# Mutating a minibinder against a DUF4625 domain-containing protein

The target is a DUF4625 domain-containing protein from a Saprospiraceae bacterium.

Target sequence: MRKLIPVVITLMYFLACKPATDISVVPDIEFIGMNKDTVDQNVKQNDSIFILLRFKDGDGDIGFDNNDANIFIEDLRDGYVIKYASPVIPGGESLSDVSGTIQLLINTQFNVCCKYASGQQPCTPALGDQLYDKMRYRIHLVDRAGNESNRVETSEITIRCN

Starting binder sequence: DDEEETERYRLRRVRNDDGDVIGYNFEYPNGSRAAVLRDANGEPVGMLALADVDPDEVDEAIRTAIEEAQ

Structure prediction before any mutation:
């Protein structure tokens, strides 16, 4: 009996060695780039900012079954937040150590507008000397467990106030 | 056309009902898995794609998607 205990302890030691506890359950994102850095404001058709992120998530619990917003895109000028929803990716919920890309399309109509120090109504062509505005987005995501990713900022966007 | 294939992946463009490109799906040898992102009105506004690929292939796909969106 006493000789079996060391074998069992050794086997348990091998089974417990390096569990997946080093896998981060908190999502991690990285800003990679945009298709353009200078845009016309409030274009009615065929003008969008394409934002590309890389992500990593140690337990693959990105996305919600119920269409709840889980990607948050903050305009740093005034704190307005655009909310996107990612549903559960088919077959993704059983994965660990997942990585991939997030592609965000922001239509400039109503979303990318000049904001005027004069008090002029946003999204209208400049009436005064402010011919440009500058902004950045700050982006984060939330997984099903409620873990928030780090926040990333885009590069600067120059908005022509046409 | 909406599909392009190299030795390392197949690129597929995802379009909305108006024909605008809203995202890119990269199919790798182990298969791609993706979800279309939606805004508060339910309109498609992007994509989240899972990939288990070499970082150099991810970097190439990223640059391809940026160039396609220009």
């Amino acid at each position: 009996m006493r000789k079996l205990i060391p074998v069992v302890i050794t086997l348990m030691y091998f089974l417990a060695c390096k569990p997946a506890t080093d896998i981060s359950v908190v999502p991690d994102i990285e800003f990679i780039g945009m298709n353009k850095d200078t845009v016309d404001q409030n274009v009615k058709q065929n003008d969008s900012i394409f934002i590309l992120l890389r992500f990593k998530d140690g337990d693959g619990d990105i996305g919600f079954d119920n269409n709840d917003a889980n990607i948050f895109i903050e305009d740093l000028r005034d704190g307005y937040v655009i909310k996107y929803a990612s549903p559960v990716i088919p077959g993704g919920e059983s994965l660990s150590d997942v990585s991939g890309t997030i592609q965000l399309l922001i239509n400039t109509q109503f979303n990318v507008c000049c904001k005027y120090a004069s008090g002029q109504q946003p999204c209208t062509p400049a009436l005064g000397d402010q011919l440009y505005d500058k902004m950045r987005y700050r982006i984060h995501l939330v997984d099903r467990a409620g873990n928030e990713s780090n926040r990333v900022e885009t590069s600067e966007i120059t908005i022509r106030c046409n | 056309d909406d599909e392009e294939e190299t030795e390392r992946y197949r690129l597929r463009r995802v379009r909305n009902d108006d024909g605008d490109v809203i995202g890119y799906n990269f199919e790798y040898p182990n298969g791609s898995r993706a979800a279309v992102l939606r805004d508060a009105n339910g309109e498609p506004v992007g994509m989240l794609a899972l990939a288990d690929v070499d970082p150099d292939e991810v970097d190439e796909a990223i640059r391809t998607a940026i160039e396609e969106a220009q």

All structures and binding outcomes here are computed predictions, not measurements.

## Round 1: L48K and A51L

In the L48K/A51L variant, predicted binding is far weaker than in the starting design, which remains the working design. Binder Leu48, on strand 5, sits against the target's Phe55, Ile89 and Ile102, while Ala51, in the next loop, hydrogen-bonds through its backbone to target Ser99. The variant cannot be placed reliably, so its contacts are unknown. Burying a charged lysine among hydrophobic residues is a likely cost, though the bulkier Leu51 may contribute.

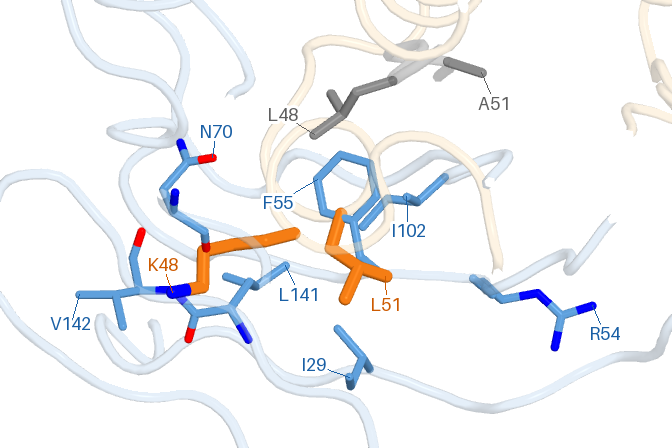
L48K and A51L laid onto the earlier pose near target Phe55 and Ile102, with old side chains gray, new ones orange and target residues blue. Each close-up shows one of several predicted models, with close polar atoms joined by dashes; the description keeps to bonds found in a majority of the models.

## Round 2: L50Y

Against the working design, the L50Y variant wins on predicted affinity, and the mutation is kept. Binder Leu50, on strand 5, touches the target's Phe55, Ile89 and Val98. Tyrosine retains these and also reaches target Leu95, although binder Tyr24 stops packing against target Gln103. The larger aromatic ring probably covers this hydrophobic patch more fully.

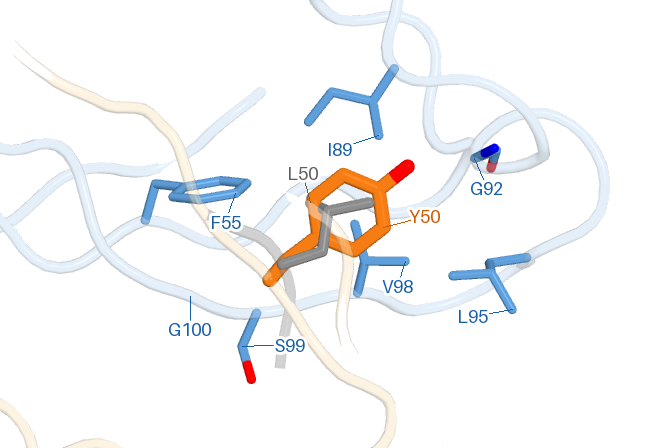
L50Y with target Phe55, Ile89, Leu95 and Val98.

## Round 3: N25F and D59T

The affinity prediction for N25F with D59T is a steep decline, so the pair is dropped. On binder strand 3, Asn25 has no lasting contact, whereas Phe25 meets the target's Ile89 and Pro90. On binder helix 1, Asp59 forms a salt bridge with target Arg54, whereas Thr59 only grazes target Phe50. The binder shifts, and its Ile22 and Tyr24 lose their hold on the target's Leu105, Phe50 and Gln103. These losses may outweigh the new packing.

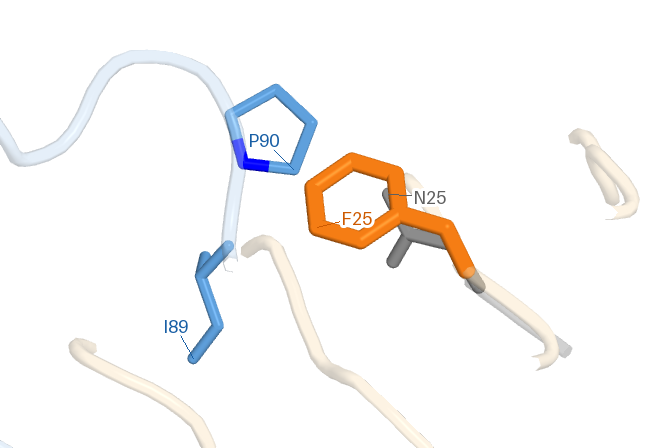
N25F with target Ile89 and Pro90, the old binder laid onto the new pose.

## Round 4: G23H and I62L

Within the binder, G23H and I62L together hardly alter predicted affinity, and the working design stands. Gly23, on strand 3, skims the target's Phe50 and Gln103, while His23 rests on target Pro87. Helix residue 62 trades the target's Ile32, Leu52 and Thr101 for Phe50. The pose moves: binder Leu48 gains target Ile62 and binder Asp59 hydrogen-bonds to target Gln103, but binder Ile22 and Tyr24 lose contacts. Gains and losses appear to cancel.

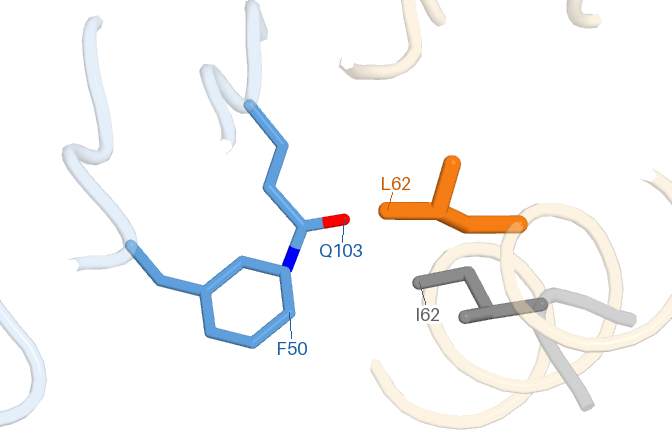
I62L with target Phe50 and Gln103, the old binder laid onto the new pose.

## Round 5: A51G and V58L

With A51G and V58L introduced, predicted affinity rises, and both are carried forward. Binder Ala51 by now only brushes target Ser99, whereas Gly51 forms a backbone hydrogen bond with it, perhaps because glycine lets the loop turn more freely. In the helix, Val58 touches target Gly100, and the longer Leu58 lies against target Thr101 and Gln103. Binder Asp59 gains a hydrogen bond to that glutamine, while binder Ile22 and Tyr24 lose contacts. Either mutation could account for the improvement.

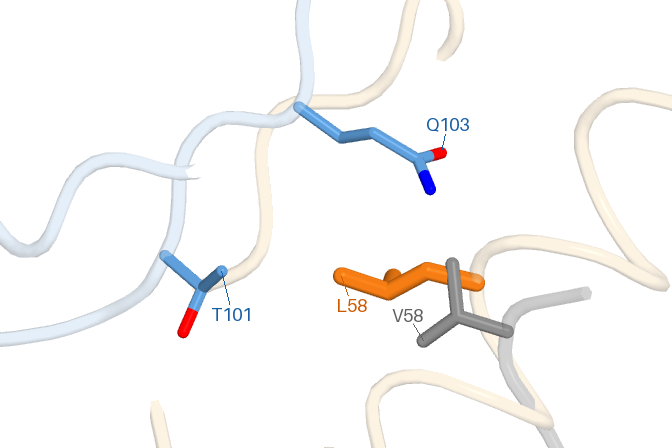
V58L with target Thr101 and Gln103, the old binder laid onto the new pose.

## Round 6: N25F

In the N25F variant, modelled binding is about as strong as in the working design, so Asn25 stays. The binder's asparagine has only a glancing contact with target Pro90, while phenylalanine lies against target Pro87 and Pro90. Aromatic rings often pair well with prolines, but here the added contact brings no evident benefit.

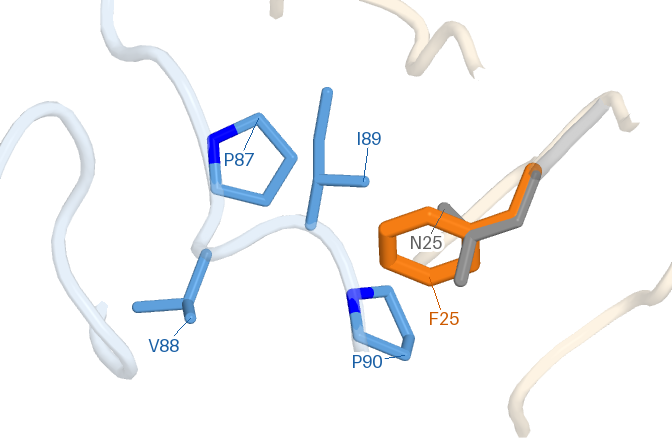
N25F with target Pro87, Val88, Ile89 and Pro90.

## Round 7: A40G and D59E

Against the working design, the A40G/D59E variant roughly ties on predicted affinity and is not adopted. Binder loop residue 40 scarcely reaches target Lys83 in either form. Like Asp59, binder Glu59 touches target Phe50 and hydrogen-bonds to target Gln103, now by way of backbone. Binder Pro55 gains target Leu52 as binder Arg33 loses target Ile89, consistent with an even exchange.

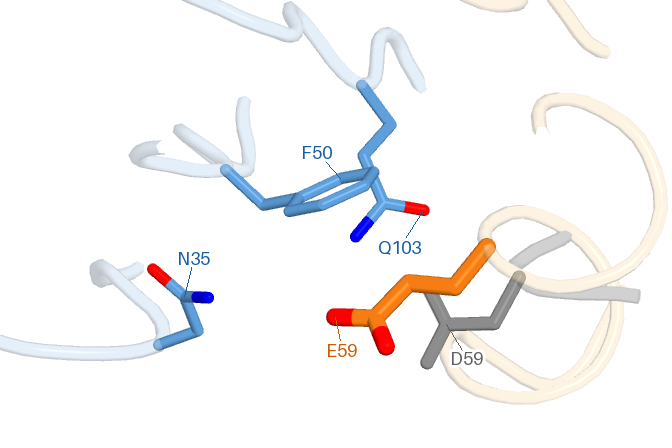
D59E with target Asn35, Phe50 and Gln103.

## Round 8: D59T and I62L

The affinity prediction for D59T with I62L is an improvement, and both join the working design. Binder Thr59 preserves aspartate's contact with target Phe50 and hydrogen bond to target Gln103, without the charge. Binder Ile62 only grazes the target's Gln103 and Leu105, whereas Leu62 settles against its Phe50 and Leu105. Binder Pro55 also picks up target Leu52, suggesting a better seated helix. Each mutation appeared earlier in a pair that brought no gain, so their value seems to depend on the surrounding residues.

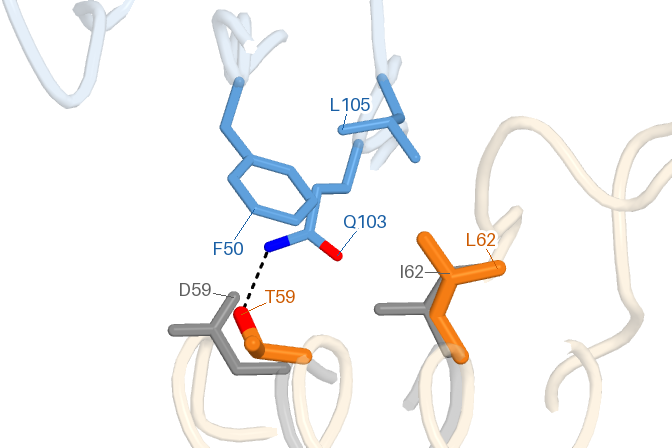
I62L and D59T with target Phe50, Gln103 and Leu105.

## Round 9: Y50I and L58F

Within the binder, Y50I and L58F sharply decrease predicted affinity and are discarded. Tyr50 contacts the target's Phe55, Ile89 and Gly92, while Ile50 contacts Ile89 and Val98, giving up the aromatic partner. Binder Phe58 finds no stable replacement for leucine's contacts with target Thr101 and Gln103. Binder Pro55, Thr59 and Leu62 also lose interactions, despite gains at Asn25 and Met47. Both a less covered patch and a loosened helix are plausible causes.

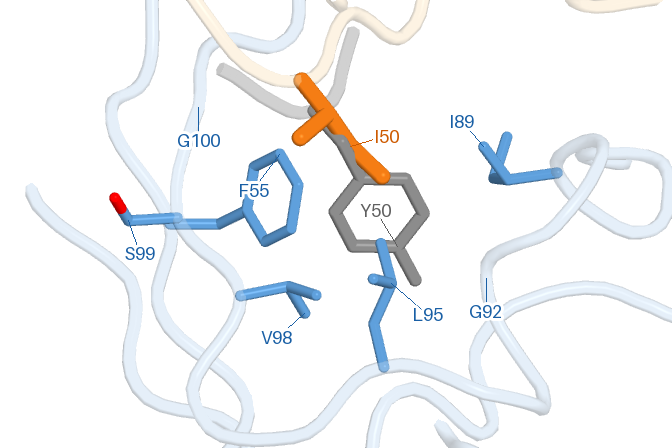
Y50I with target Phe55, Ile89, Gly92 and Val98.

## Round 10: G23A and V45S

With G23A and V45S introduced, computed affinity holds about steady, and neither is kept. Binder residue 23 makes no persistent contact as glycine or alanine. On strand 5, Ser45 retains valine's contact with target Tyr84 and backbone hydrogen bond with target Leu105. That bond needs no particular side chain, which may explain why a small polar residue is tolerated.

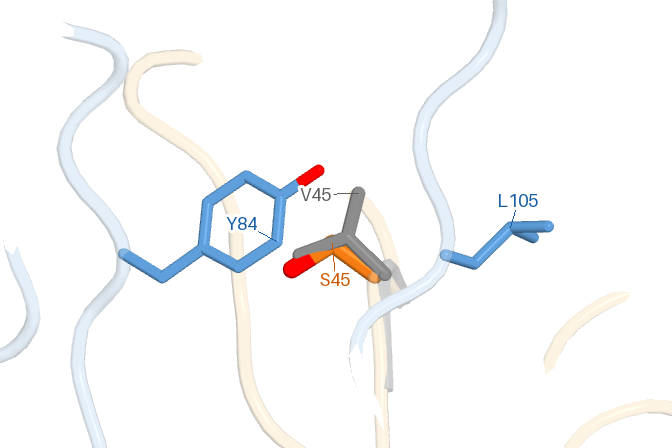
V45S with target Tyr84 and Leu105.

## Round 11: D39W and V45L

In the D39W/V45L variant, binding is predicted to be much weaker, and the working design is unchanged. Binder Asp39, in a loop, and Val45 both lean on target Tyr84, with Val45 also bonding to the backbone of target Leu105. No dependable pose emerges for the variant. Enlarging both residues might crowd the tyrosine, but there are no new contacts to confirm this.

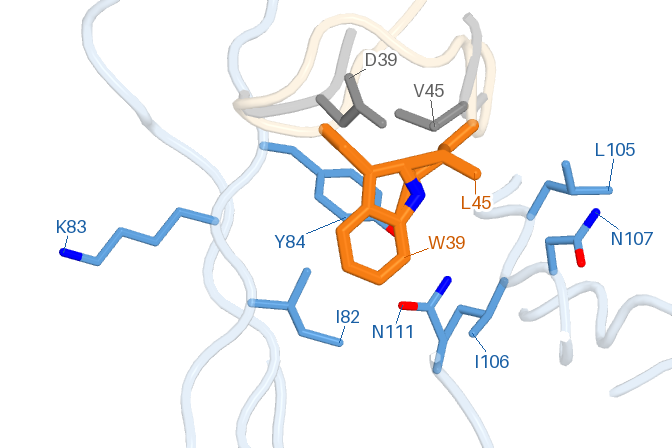
V45L and D39W with target Lys83, Tyr84 and Leu105.

## Round 12: V45I

Against the working design, V45I essentially ties on expected affinity, so valine stays. Binder Ile45 keeps the contact with target Tyr84 and the backbone bond with target Leu105, and now packs against that leucine too. Since serine is also tolerated, extra hydrophobic surface seems to be worth little here.

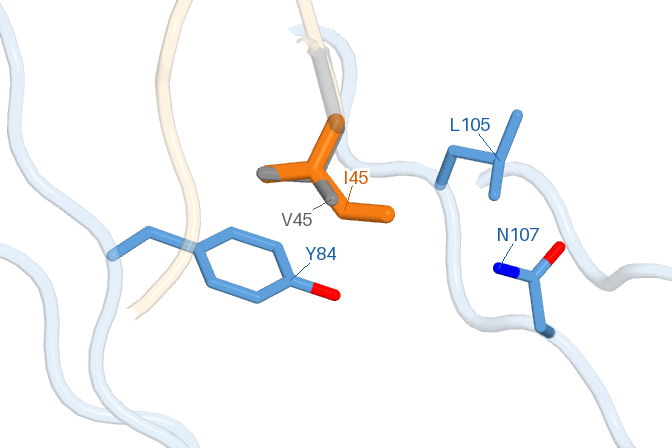
V45I with target Tyr84, Leu105 and Asn107.

## Round 13: V45E and M47S

The affinity prediction for V45E with M47S is a large decline, and both are rejected. These strand 5 residues keep their backbone bonds to target Leu105 and Gln103, respectively, and Glu45 still touches target Tyr84. The losses lie in the binder's helix: Leu58 leaves target Thr101, and Leu62 leaves target Phe50 and Leu105. Serine may support the helix less well than methionine, or glutamate's charge may be unwelcome beside nonpolar residues.

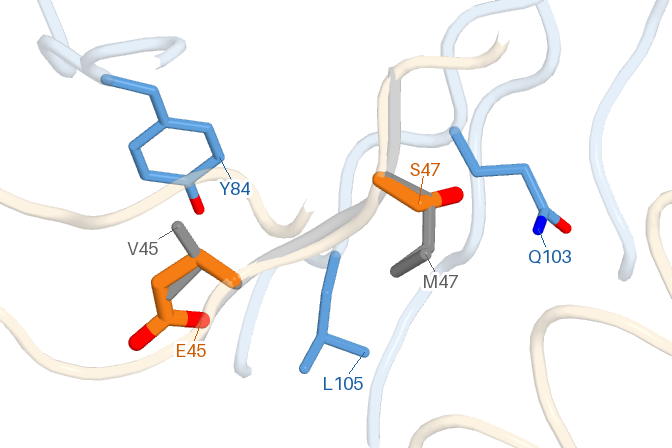
V45E and M47S with target Tyr84, Gln103 and Leu105.

## Round 14: D39W and M47H

Within the binder, D39W and M47H greatly decrease modelled affinity and are not retained. Trp39 touches target Tyr84 as aspartate does, and His47 maintains the backbone bond with target Gln103. Binder Leu48 gains target Ile62, while binder Leu58 loses target Thr101. These small changes do not explain so large a drop. D39W also features in round 11, making it a suspect, but neither round isolates it.

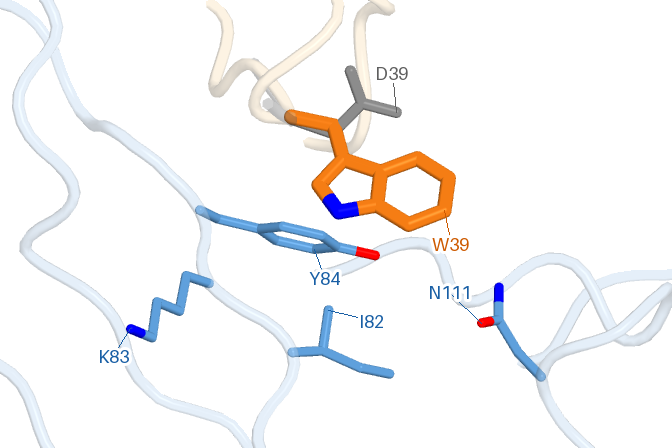
D39W with target Ile82, Lys83, Tyr84 and Asn111.

## Round 15: L48R and A49L

With L48R and A49L introduced, predicted affinity falls steeply, and the pair is set aside. Binder Arg48 keeps leucine's contacts with the target's Phe55, Ile89 and Ile102. It also touches target Ile62 and hydrogen-bonds to the target's Ser86 and the backbone of its Ile62 and Pro87. Binder residue 49 keeps its backbone bond with target Thr101.

However, binder Arg33 and Gly51 lose hydrogen bonds to target Pro90 and Ser99, and binder Pro55 leaves target Leu52. The new bonds may not repay the cost of burying a charge, as suspected for lysine in round 1, though bulk at 49 could also matter.

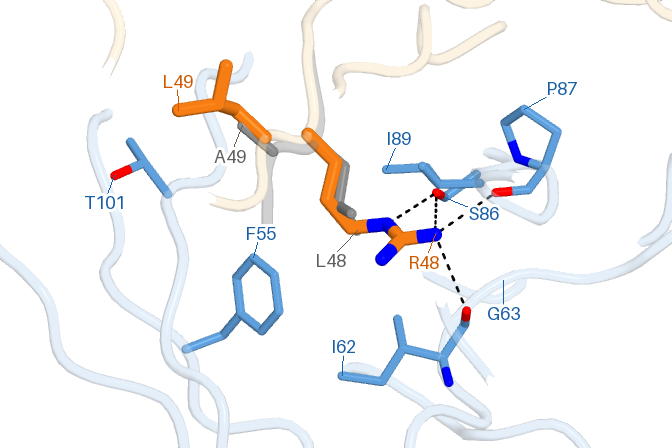
L48R and A49L with target Phe55, Ile62, Ser86, Pro87, Ile89 and Thr101.

## Round 16: M47I

In the M47I variant, predicted binding is about as strong as before, and methionine stays. The backbone bond with target Gln103 persists. Binder Arg38 gains a hydrogen bond to target Asn67, while binder Leu62 loses target Phe50. Beside the serine and histidine variants, this suggests that position 47 prefers a nonpolar side chain, although both of those carry a second mutation.

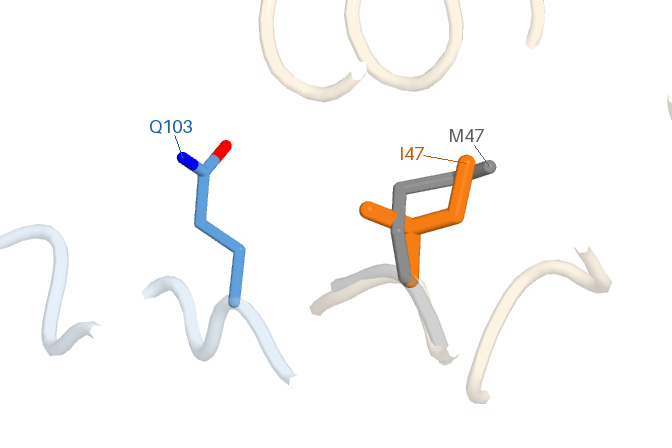
M47I with target Gln103.

## Round 17: R38E and A49F

Against the working design, the R38E/A49F variant loses heavily on predicted affinity and is dropped. Binder residues 38, on strand 4, and 49 keep their backbone bonds with target Ala85 and Thr101. Binder Ile22 and Asn25 gain contacts with target Asn67 and Val88, but binder Pro55 and Leu62 part from target Leu52 and Phe50. Pro55 also loses its contact in the A49L variant, so bulk at 49 may displace the helix. The charge reversal at 38 cannot be ruled out.

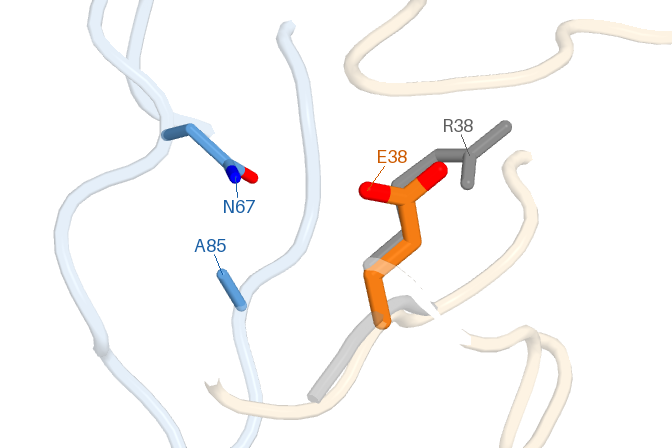
R38E with target Asn67 and Ala85.

## The final design and what the target wants

The best design comes from round 8 and carries L50Y, A51G, V58L, D59T and I62L. It is predicted to bind far better than the start, with a confidently modelled interface.

Final sequence: DDEEETERYRLRRVRNDDGDVIGYNFEYPNGSRAAVLRDANGEPVGMLAYGDVDPDELTEALRTAIEEAQ

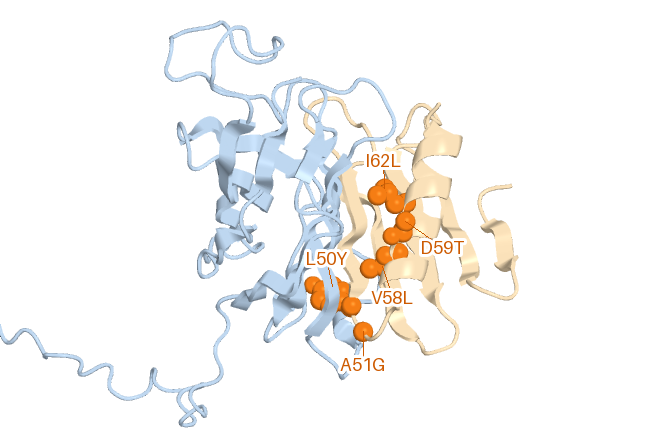
The final complex, with the target pale blue, the binder pale orange and side chains that differ from the start as orange spheres.

The predictions favor a binder anchored by backbone hydrogen bonds, from its residues 45, 47, 49 and 51 to the target's Leu105, Gln103, Thr101 and Ser99, and from its Arg38 to target Ala85. Over the target's hydrophobic patch around Phe55 and Ile89, they favor leucine at binder position 48 and an aromatic tyrosine at 50, with further packing from binder Arg33, Ala35 and Leu37. They also favor glycine at 51, leucines at 58 and 62 and a small neutral hydrogen-bonding residue at 59, with the helix lying across the target's Phe50, Thr101, Gln103 and Leu105.

Binder position 45 accepts valine, isoleucine or serine, and 47 accepts methionine or isoleucine. Added contacts at 23 and 25 bring no predicted gain. The evidence on what to avoid comes entirely from paired mutations, but it points away from charge at 48 or 45, bulk at 39 or 49, polar residues at 47, and isoleucine at 50 combined with phenylalanine at 58.